# A nanobody against the helical face of a Salmonella derepression protein

An arginine stands out from the helical surface of the derepression protein of Salmonella enterica, flanked by another arginine about a turn away on each side. That protein was the target in this run, and the binder was a nanobody (VHH) of 118 residues.

Target sequence: MANRKPRHTHADAQRIHTHTEIDRRLFRAERLVRCMYFEAISDSSPVAELCMSSVLSYLADDLRDLRKLTEKSRQ

Starting nanobody: QVQLVESGGGMVQPGGSLRLSCAASGFSDDESMASWVRRAPGKGPEWVSTIFIVIGLINYADSVKGRFTISRDNAKNTLYLQMNSLKPEDTALYYCAAADAKNDEKHWGQGTQVTVSS

Computed backbone of the complex, before any changes:
């Protein structure tokens, strides 16, 4: 079977984990923002009006975690 | 073509329970959110609950918190609304709606009637 040999040292594995987590969080934040943007430009959307605070709270926390991960990635 | 079909409505006494279903077909793969909306006689639409499918974030209208539970079975592409402790003011035509993320379009079912009375 090809691909049995590890490609990563311990330090490399840690950096890859950090970058993978950054990518995952960016992807889901983008999807959520796109959903809310579409609801906001739709006429009279109850989702845009009534869910905005919970969505923004989730995004604020996610962006804070992302900032911490990018600081870690630079070290 | 996207189709949403609601079922599970009916007549129930106050304090009773019902589970609504919304079977979805025709979505390619990127359904992003799904909602329940209700319309009582002589009134405009009232939002009930939304699930943001990718992140699992769930929101409820204040009027139903603690009594209603939204959920989704991804294998069956079916959205549910478990309604407990039903009140006469919950009487309405209940619609499901789902966003088609690839086309940025919202799709609606035909609705299922819920009647809560003695």
């Amino acid at each position: 079977m090809a691909n049995r040999k590890p490609r990563h040292t311990h330090a490399d594995a840690q950096r890859i984990h950090t970058h993978t987590e950054i990518d995952r969080r960016l992807f889901r934040a983008e999807r959520l923002v796109r959903c809310m943007y579409f609801e906001a430009i739709s006429d009279s959307s109850p989702v845009a009006e009534l869910c905005m605070s919970s969505v923004l709270s989730y995004l604020a926390d996610d962006l804070r975690d992302l900032r911490k991960l990018t600081e870690k990635s630079r070290q | 073509q996207v189709q949403l079909v609601e079922s599970g409505g009916g007549m129930v006494q106050p304090g009773g329970s019902l589970r609504l279903s919304c079977a979805a077909s025709g979505f390619s793969d990127d359904e992003s959110m799904a909602s329940w909306v209700r319309r009582a006689p002589g009134k405009g639409p009232e939002w009930v609950s939304t699930i943001f499918i990718v992140i699992g974030l769930i929101n409820y209208a204040d009027s139903v918190k603690g009594r209603f539970t939204i959920s989704r079975d991804n294998a069956k592409n079916t959205l549910y609304l478990q309604m407990n402790s039903l009140k006469p003011e919950d009487t309405a035509l209940y619609y499901c709606a789902a966003a088609d993320a690839k086309n940025d379009e919202k799709h609606w079912g035909q609705g299922t009637q819920v009647t809560v009375s003695s």

Every structure and every change in binding described here was predicted, not measured. A script chose the replacements, always in the binder, and each trial was built on the best design so far, called the baseline. Residues are numbered sequentially along each chain, not by an antibody scheme.

## The binder's CDR loops

Trial 1 made p.Lys106Arg in CDR3. The starting nanobody could not be placed reliably on the target, so neither this lysine nor any other starting residue had assignable contacts. Predicted binding, given this replacement, stayed about level. The exchange kept the positive charge, and the placement remained uncertain.

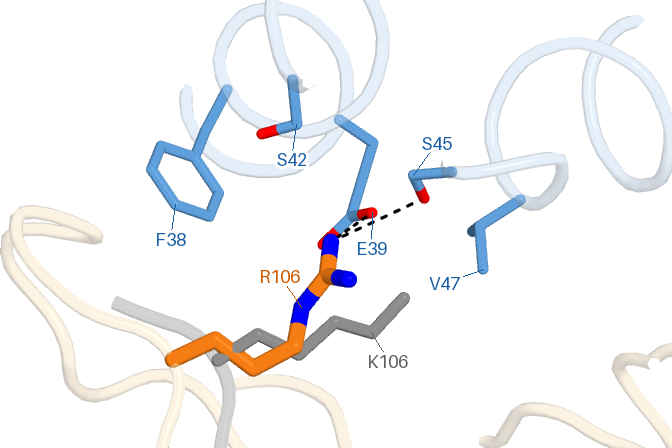
The p.Lys106Arg replacement, with the old side chain in gray, the new one in orange, and target Phe38, Glu39, Ser42, Ser45 and Val47 in blue. Only one of the repeated predictions is pictured each time, with dashes for its possible hydrogen bonds; only those that persist from model to model count as bonds in the text.

Trial 2 made p.Ser32Gly, removing a small polar side chain from CDR1. By the model's reckoning, the variant was about as good a binder as the baseline. Glycine allows a loop more freedom, but no defined binding mode emerged.

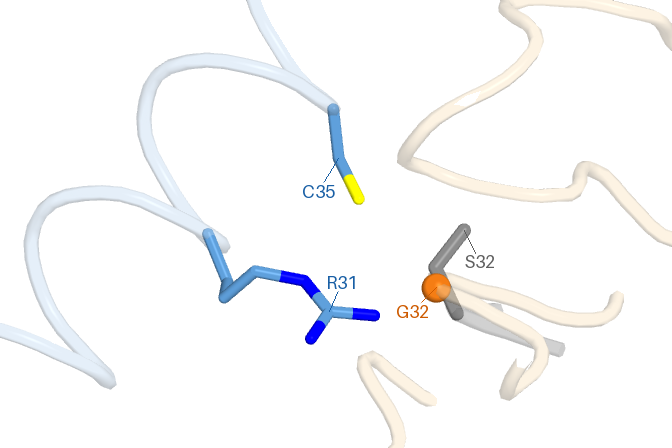
The p.Ser32Gly replacement with target Arg31 and Cys35.

Trial 3 combined p.Asp30Tyr in CDR1 with p.Asp104Met in CDR3. Under these replacements, computed affinity held roughly steady. Trading two carboxylates for larger, more hydrophobic groups did not settle the nanobody on the target.

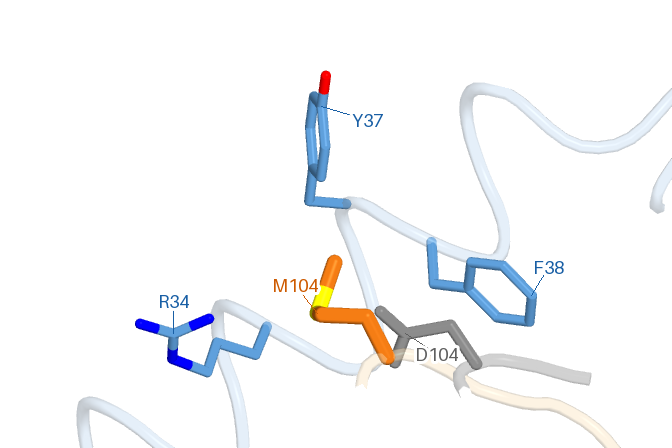
The p.Asp104Met replacement with target Arg34, Tyr37 and Phe38.

Trial 4 paired p.Asp30Glu with p.Lys106Arg. This variant's modelled binding was on par with that of the baseline. Both side chains grew while keeping their charges, and the docking stayed unresolved.

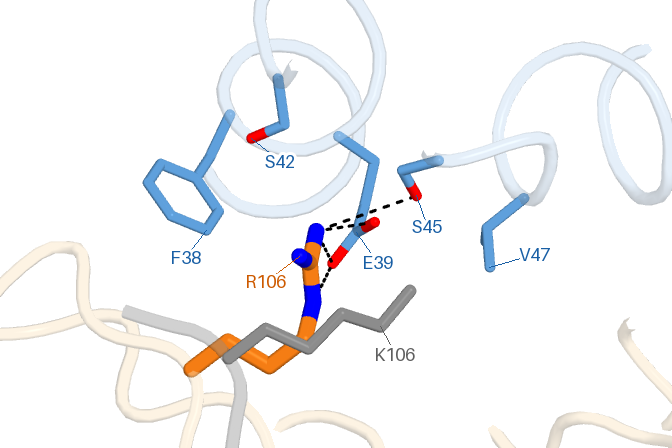
The p.Lys106Arg replacement of trial 4 with target Phe38, Glu39, Ser42, Ser45 and Val47.

Trial 5 reversed a CDR3 charge with p.Glu105Arg. The predicted outcome was a complex of essentially unchanged stability, again without a trustworthy geometry.

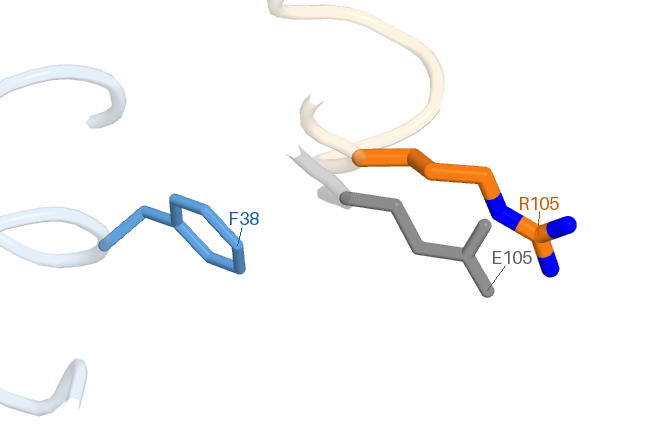
The p.Glu105Arg replacement with target Phe38.

Trial 6 trimmed a CDR2 side chain with p.Ile53Ala and added p.Lys106Arg. Given this pair, expected binding stayed about level. The arginine at binder position 106 had now appeared in three variants, none clearly different from the baseline or reliably placed.

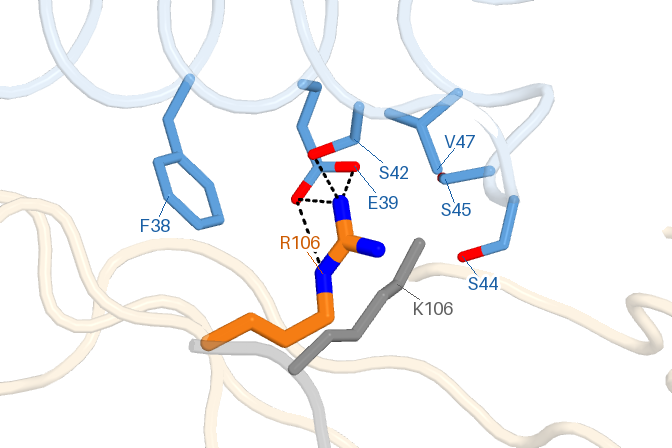
The p.Lys106Arg replacement of trial 6 with target Phe38, Glu39, Ser42, Ser44, Ser45 and Val47.

Trial 7 combined p.Ser35Arg in CDR1 with p.Glu105Arg. The model judged this variant a weaker binder than the baseline. Since p.Glu105Arg alone had been neutral, the bulky new charge at binder position 35 was probably responsible, alone or in combination, though there were no dependable contacts to show how.

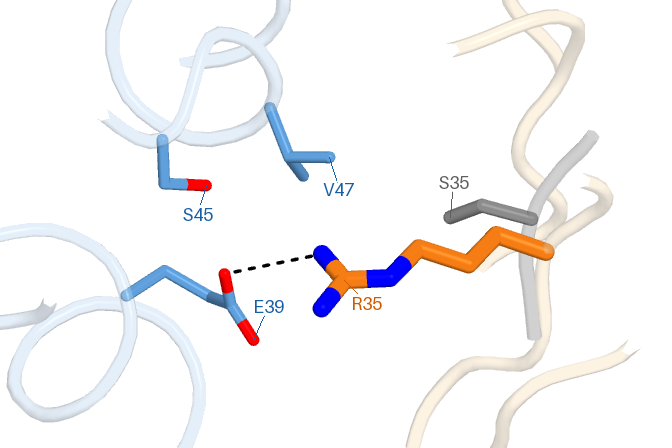
The p.Ser35Arg replacement with target Glu39, Ser45 and Val47.

Trial 8 changed two CDR3 neighbours with p.Asp104Glu and p.Glu105Trp. Under this pair, predicted affinity went down. The complex was too uncertain to say whether the longer acid or the large indole was at fault.

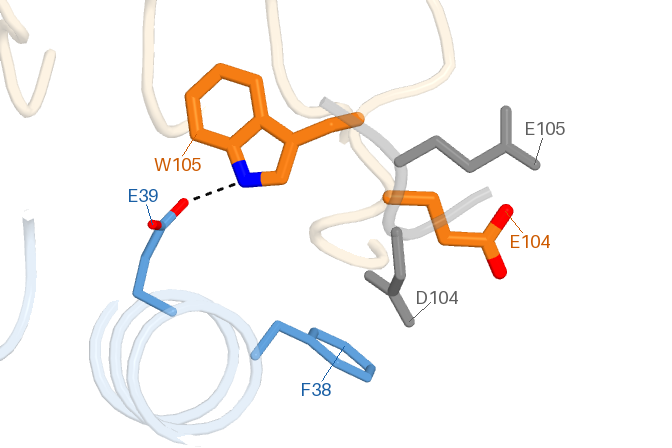
The p.Glu105Trp and p.Asp104Glu replacements with target Phe38 and Glu39.

Trial 9 removed two opposite charges from CDR3 with p.Asp104Ser and p.Lys106Leu. This variant's computed binding was weaker than that of the baseline, with no reliable structure to explain it. The starting nanobody was still the baseline.

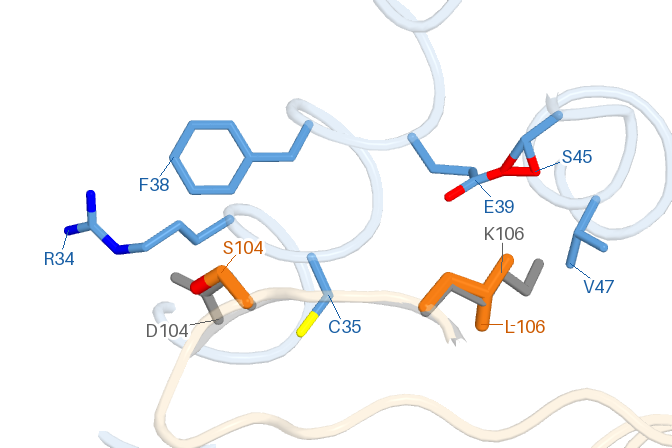
The p.Lys106Leu and p.Asp104Ser replacements, with the old binder laid onto the new pose, and target Arg34, Cys35, Phe38, Glu39, Ser45 and Val47.

## Along the target helix from Phe27 to Glu39

Trial 10 combined p.Val54Leu in CDR2 with p.Asp104Leu in CDR3, where neither old residue had an assignable partner. The predicted outcome was a large stabilization of the complex, and the variant became the baseline.

The nanobody now took up a defined position. Its Leu54 lay against target Phe27, Arg28 and Arg31, and its Leu104 against target Phe38. Leucine suits both aromatic rings and the aliphatic stems of arginines, so the pair plausibly anchored two loops about three turns apart on one helix. Neither replacement was tested alone, and methionine at binder position 104 had brought no gain in trial 3, so hydrophobicity there was probably not the whole explanation.

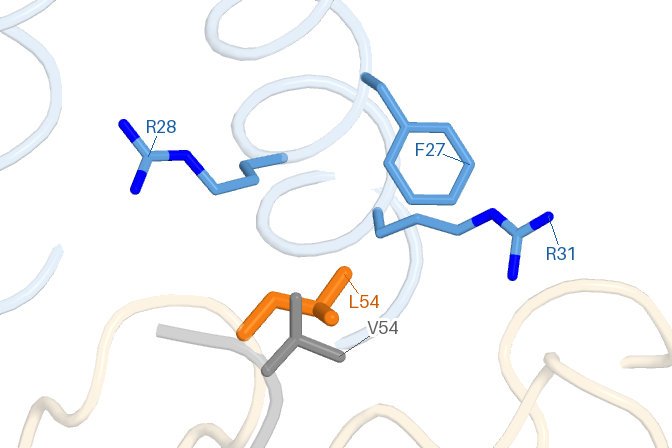
The p.Val54Leu replacement with target Phe27, Arg28 and Arg31.

Trial 11 made p.Asp30Glu and p.Lys106Trp. In the baseline, binder Asp30 formed a salt bridge with target Arg31, while binder Lys106 leaned on target Phe38 and paired with target Glu39. Predicted binding, given these replacements, dropped sharply, and neither was kept.

The nanobody no longer had a dependable placement. Tryptophan cannot supply the charge that complemented target Glu39, and a longer acid might have disturbed the other salt bridge. The tolerance of p.Asp30Glu in trial 4 did not clear it, because that baseline had no defined interface to lose.

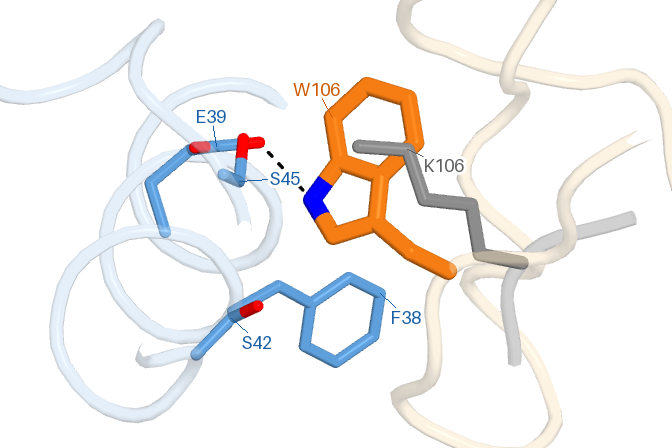
The p.Lys106Trp replacement with target Phe38, Glu39, Ser42 and Ser45.

Trial 12 made p.Lys102Asp and p.Leu104Pro in CDR3. Binder Lys102 had a backbone hydrogen bond to target Arg34, and binder Leu104 rested on target Phe38. By the model's reckoning, the variant was a stronger binder than the baseline, and both replacements were carried forward.

The new Asp102 formed a salt bridge with target Arg31, and Pro104 kept the contact with target Phe38. Binder Asp30 and Ala101 gained packing against target Arg31. In exchange, binder Ala101 lost its backbone hydrogen bond to target Arg34, and binder Lys106 came off target Phe38. Removing a positive charge beside a row of arginines may have eased repulsion, and proline may have stiffened the loop, but the two effects were not separated.

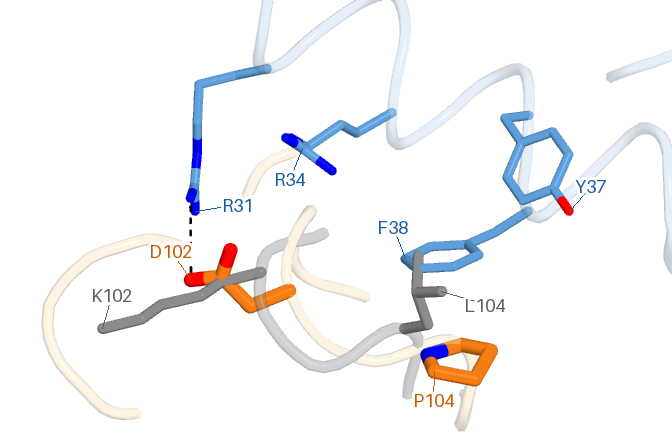
The p.Lys102Asp and p.Leu104Pro replacements with target Arg31, Arg34, Tyr37 and Phe38.

## The hydrophobic face under CDR2 and its charged rim

Trial 13 made p.Ile55Val in CDR2, where the isoleucine touched target Arg28, Leu32 and Tyr58. Under this replacement, computed affinity went up, and the variant became the baseline.

The valine retained only target Tyr58. Binder Asp30 also stopped packing against target Arg31, as did binder Leu57 against target Ser54. These losses did not explain the gain. Perhaps the shorter branched side chain let the loop sit with less strain.

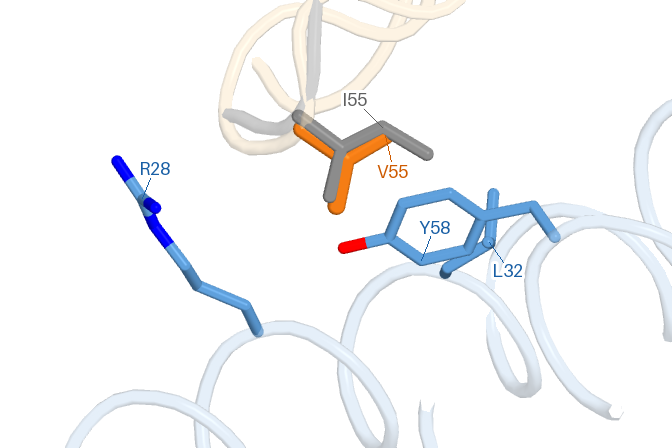
The p.Ile55Val replacement with target Arg28, Leu32 and Tyr58.

Trial 14 made p.Met33Ser in CDR1, where the methionine lay against target Glu39. This variant's modelled binding was weaker than that of the baseline, so the methionine stayed.

The serine made a hydrogen bond to target Glu39. Elsewhere, binder Phe52 reached target Cys35, binder Val55 reached target Leu32, and binder Lys106 hydrogen-bonded to target Ser45. The added contacts apparently did not compensate for the lost bulk, perhaps because methionine filled space, whereas the serine's hydrogen bond merely replaced one to water.

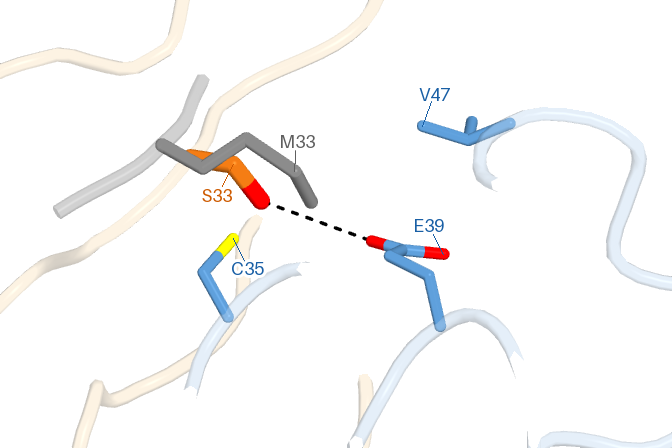
The p.Met33Ser replacement with target Cys35, Glu39 and Val47.

Trial 15 made p.Leu57Ile and p.Asn59Phe in CDR2. Binder Leu57 touched target Val55, while binder Asn59 sat against target Cys51 and hydrogen-bonded to target Ser54. The predicted outcome was a severe destabilization of the complex, and the baseline stood.

No reliable docking survived. Phenylalanine could not make the amide's hydrogen bond and may have been too large for the space, while isoleucine moved a branch closer to the backbone. Either could have unseated the loop.

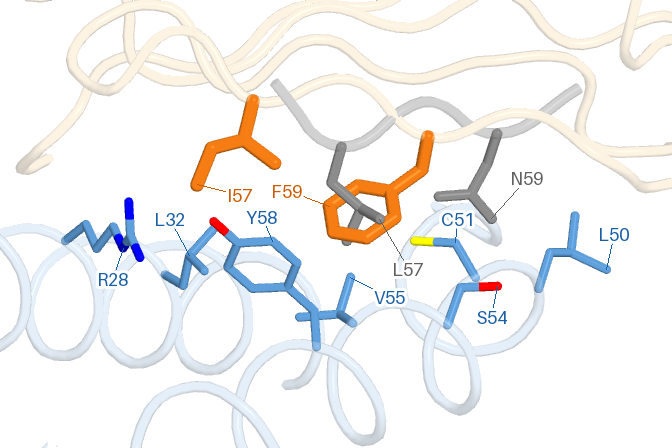
The p.Asn59Phe and p.Leu57Ile replacements with target residues including Leu50, Cys51, Ser54, Val55 and Tyr58.

Trial 16 made p.Asp102Asn, neutralizing the CDR3 residue that paired with target Arg31. Expected binding, given the amide, stayed about level, and the baseline kept its aspartate.

The asparagine only grazed target Arg31, Arg34 and Phe38. The salt bridge therefore seemed dispensable, suggesting that the gain in trial 12 owed more to removing the lysine, introducing the proline, or both.

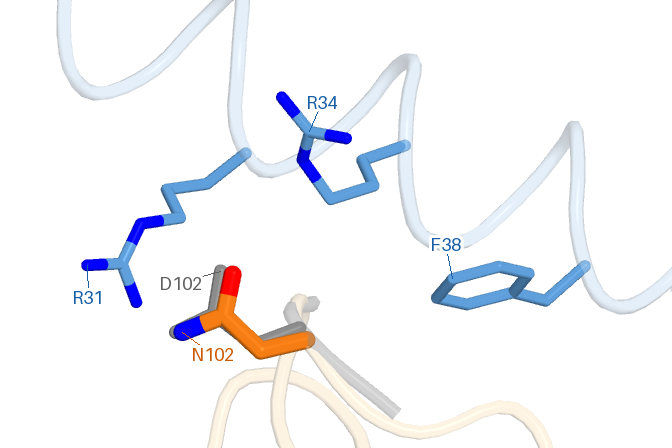
The p.Asp102Asn replacement with target Arg31, Arg34 and Phe38.

Trial 17 combined p.Phe52Val in CDR2 with p.Asp100Leu in CDR3. Binder Phe52 nestled among target Leu32, Met36, Val47, Cys51 and Val55, whereas binder Asp100 had no consistent partner on the target. The model judged the variant a far weaker binder than the baseline, and it was set aside.

The new valine merely brushed target Leu32 and Val55, and the leucine scarcely reached target Phe38. Binder Trp47 shifted from target Cys51 to Val47, and binder Thr50 and Leu57 picked up target Cys51 and Tyr58, respectively. Binder Ala101 and Asp102 both lost their interactions with target Arg31. Taking the ring out of its hydrophobic seat was the likeliest cause, although the leucine could also have altered CDR3.

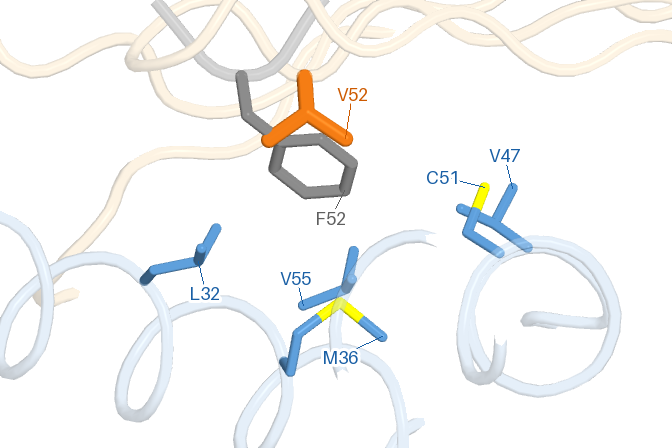
The p.Phe52Val replacement with target Leu32, Met36, Val47, Cys51 and Val55.

## The interface as a whole

The best design was the one from trial 13, which differed from the start by p.Val54Leu, p.Ile55Val, p.Lys102Asp and p.Asp104Pro. It was predicted to bind far better than the starting nanobody, and its interface was modelled with moderate confidence.

Final nanobody: QVQLVESGGGMVQPGGSLRLSCAASGFSDDESMASWVRRAPGKGPEWVSTIFILVGLINYADSVKGRFTISRDNAKNTLYLQMNSLKPEDTALYYCAAADADNPEKHWGQGTQVTVSS

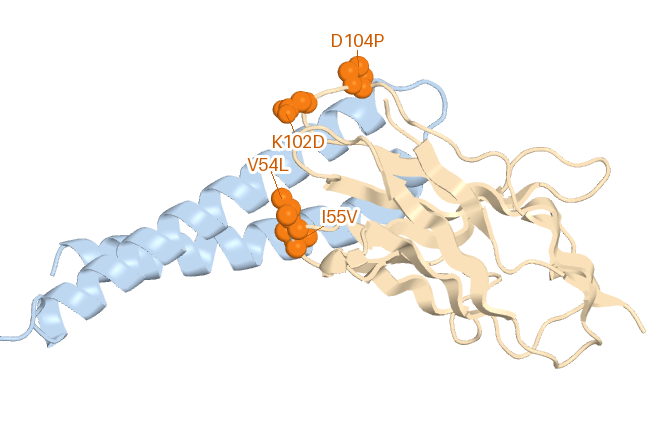
The whole final complex, with the target in pale blue, the binder in pale orange, and the side chains that differ from the start as orange spheres.

The predictions favored a largely hydrophobic CDR2. That meant an aromatic ring at binder position 52 among target Leu32, Met36, Val47, Cys51 and Val55, and leucine at binder position 54 against target Phe27, Arg28 and Arg31. At binder position 55, valine was preferred to isoleucine beside target Tyr58. Binder Leu57 covered target Val55, binder Asn59 offered a compact polar partner to target Ser54, and the binder's framework Trp47 lay over target Pro46, Leu50 and Cys51.

At the rim, the favored binder set Pro104 against target Phe38 and met target Glu39 with both the bulk of Met33 and the positive charge of Lys106. It approached target Arg31 with a small Ala101 and with either aspartate or asparagine at position 102.

The predictions argued against shrinking binder Met33 to serine. On the less certain evidence of paired replacements, they also disfavored shrinking binder Phe52, placing arginine at binder position 35 or lysine at 102, and putting large aromatics in place of binder Asn59 or Lys106.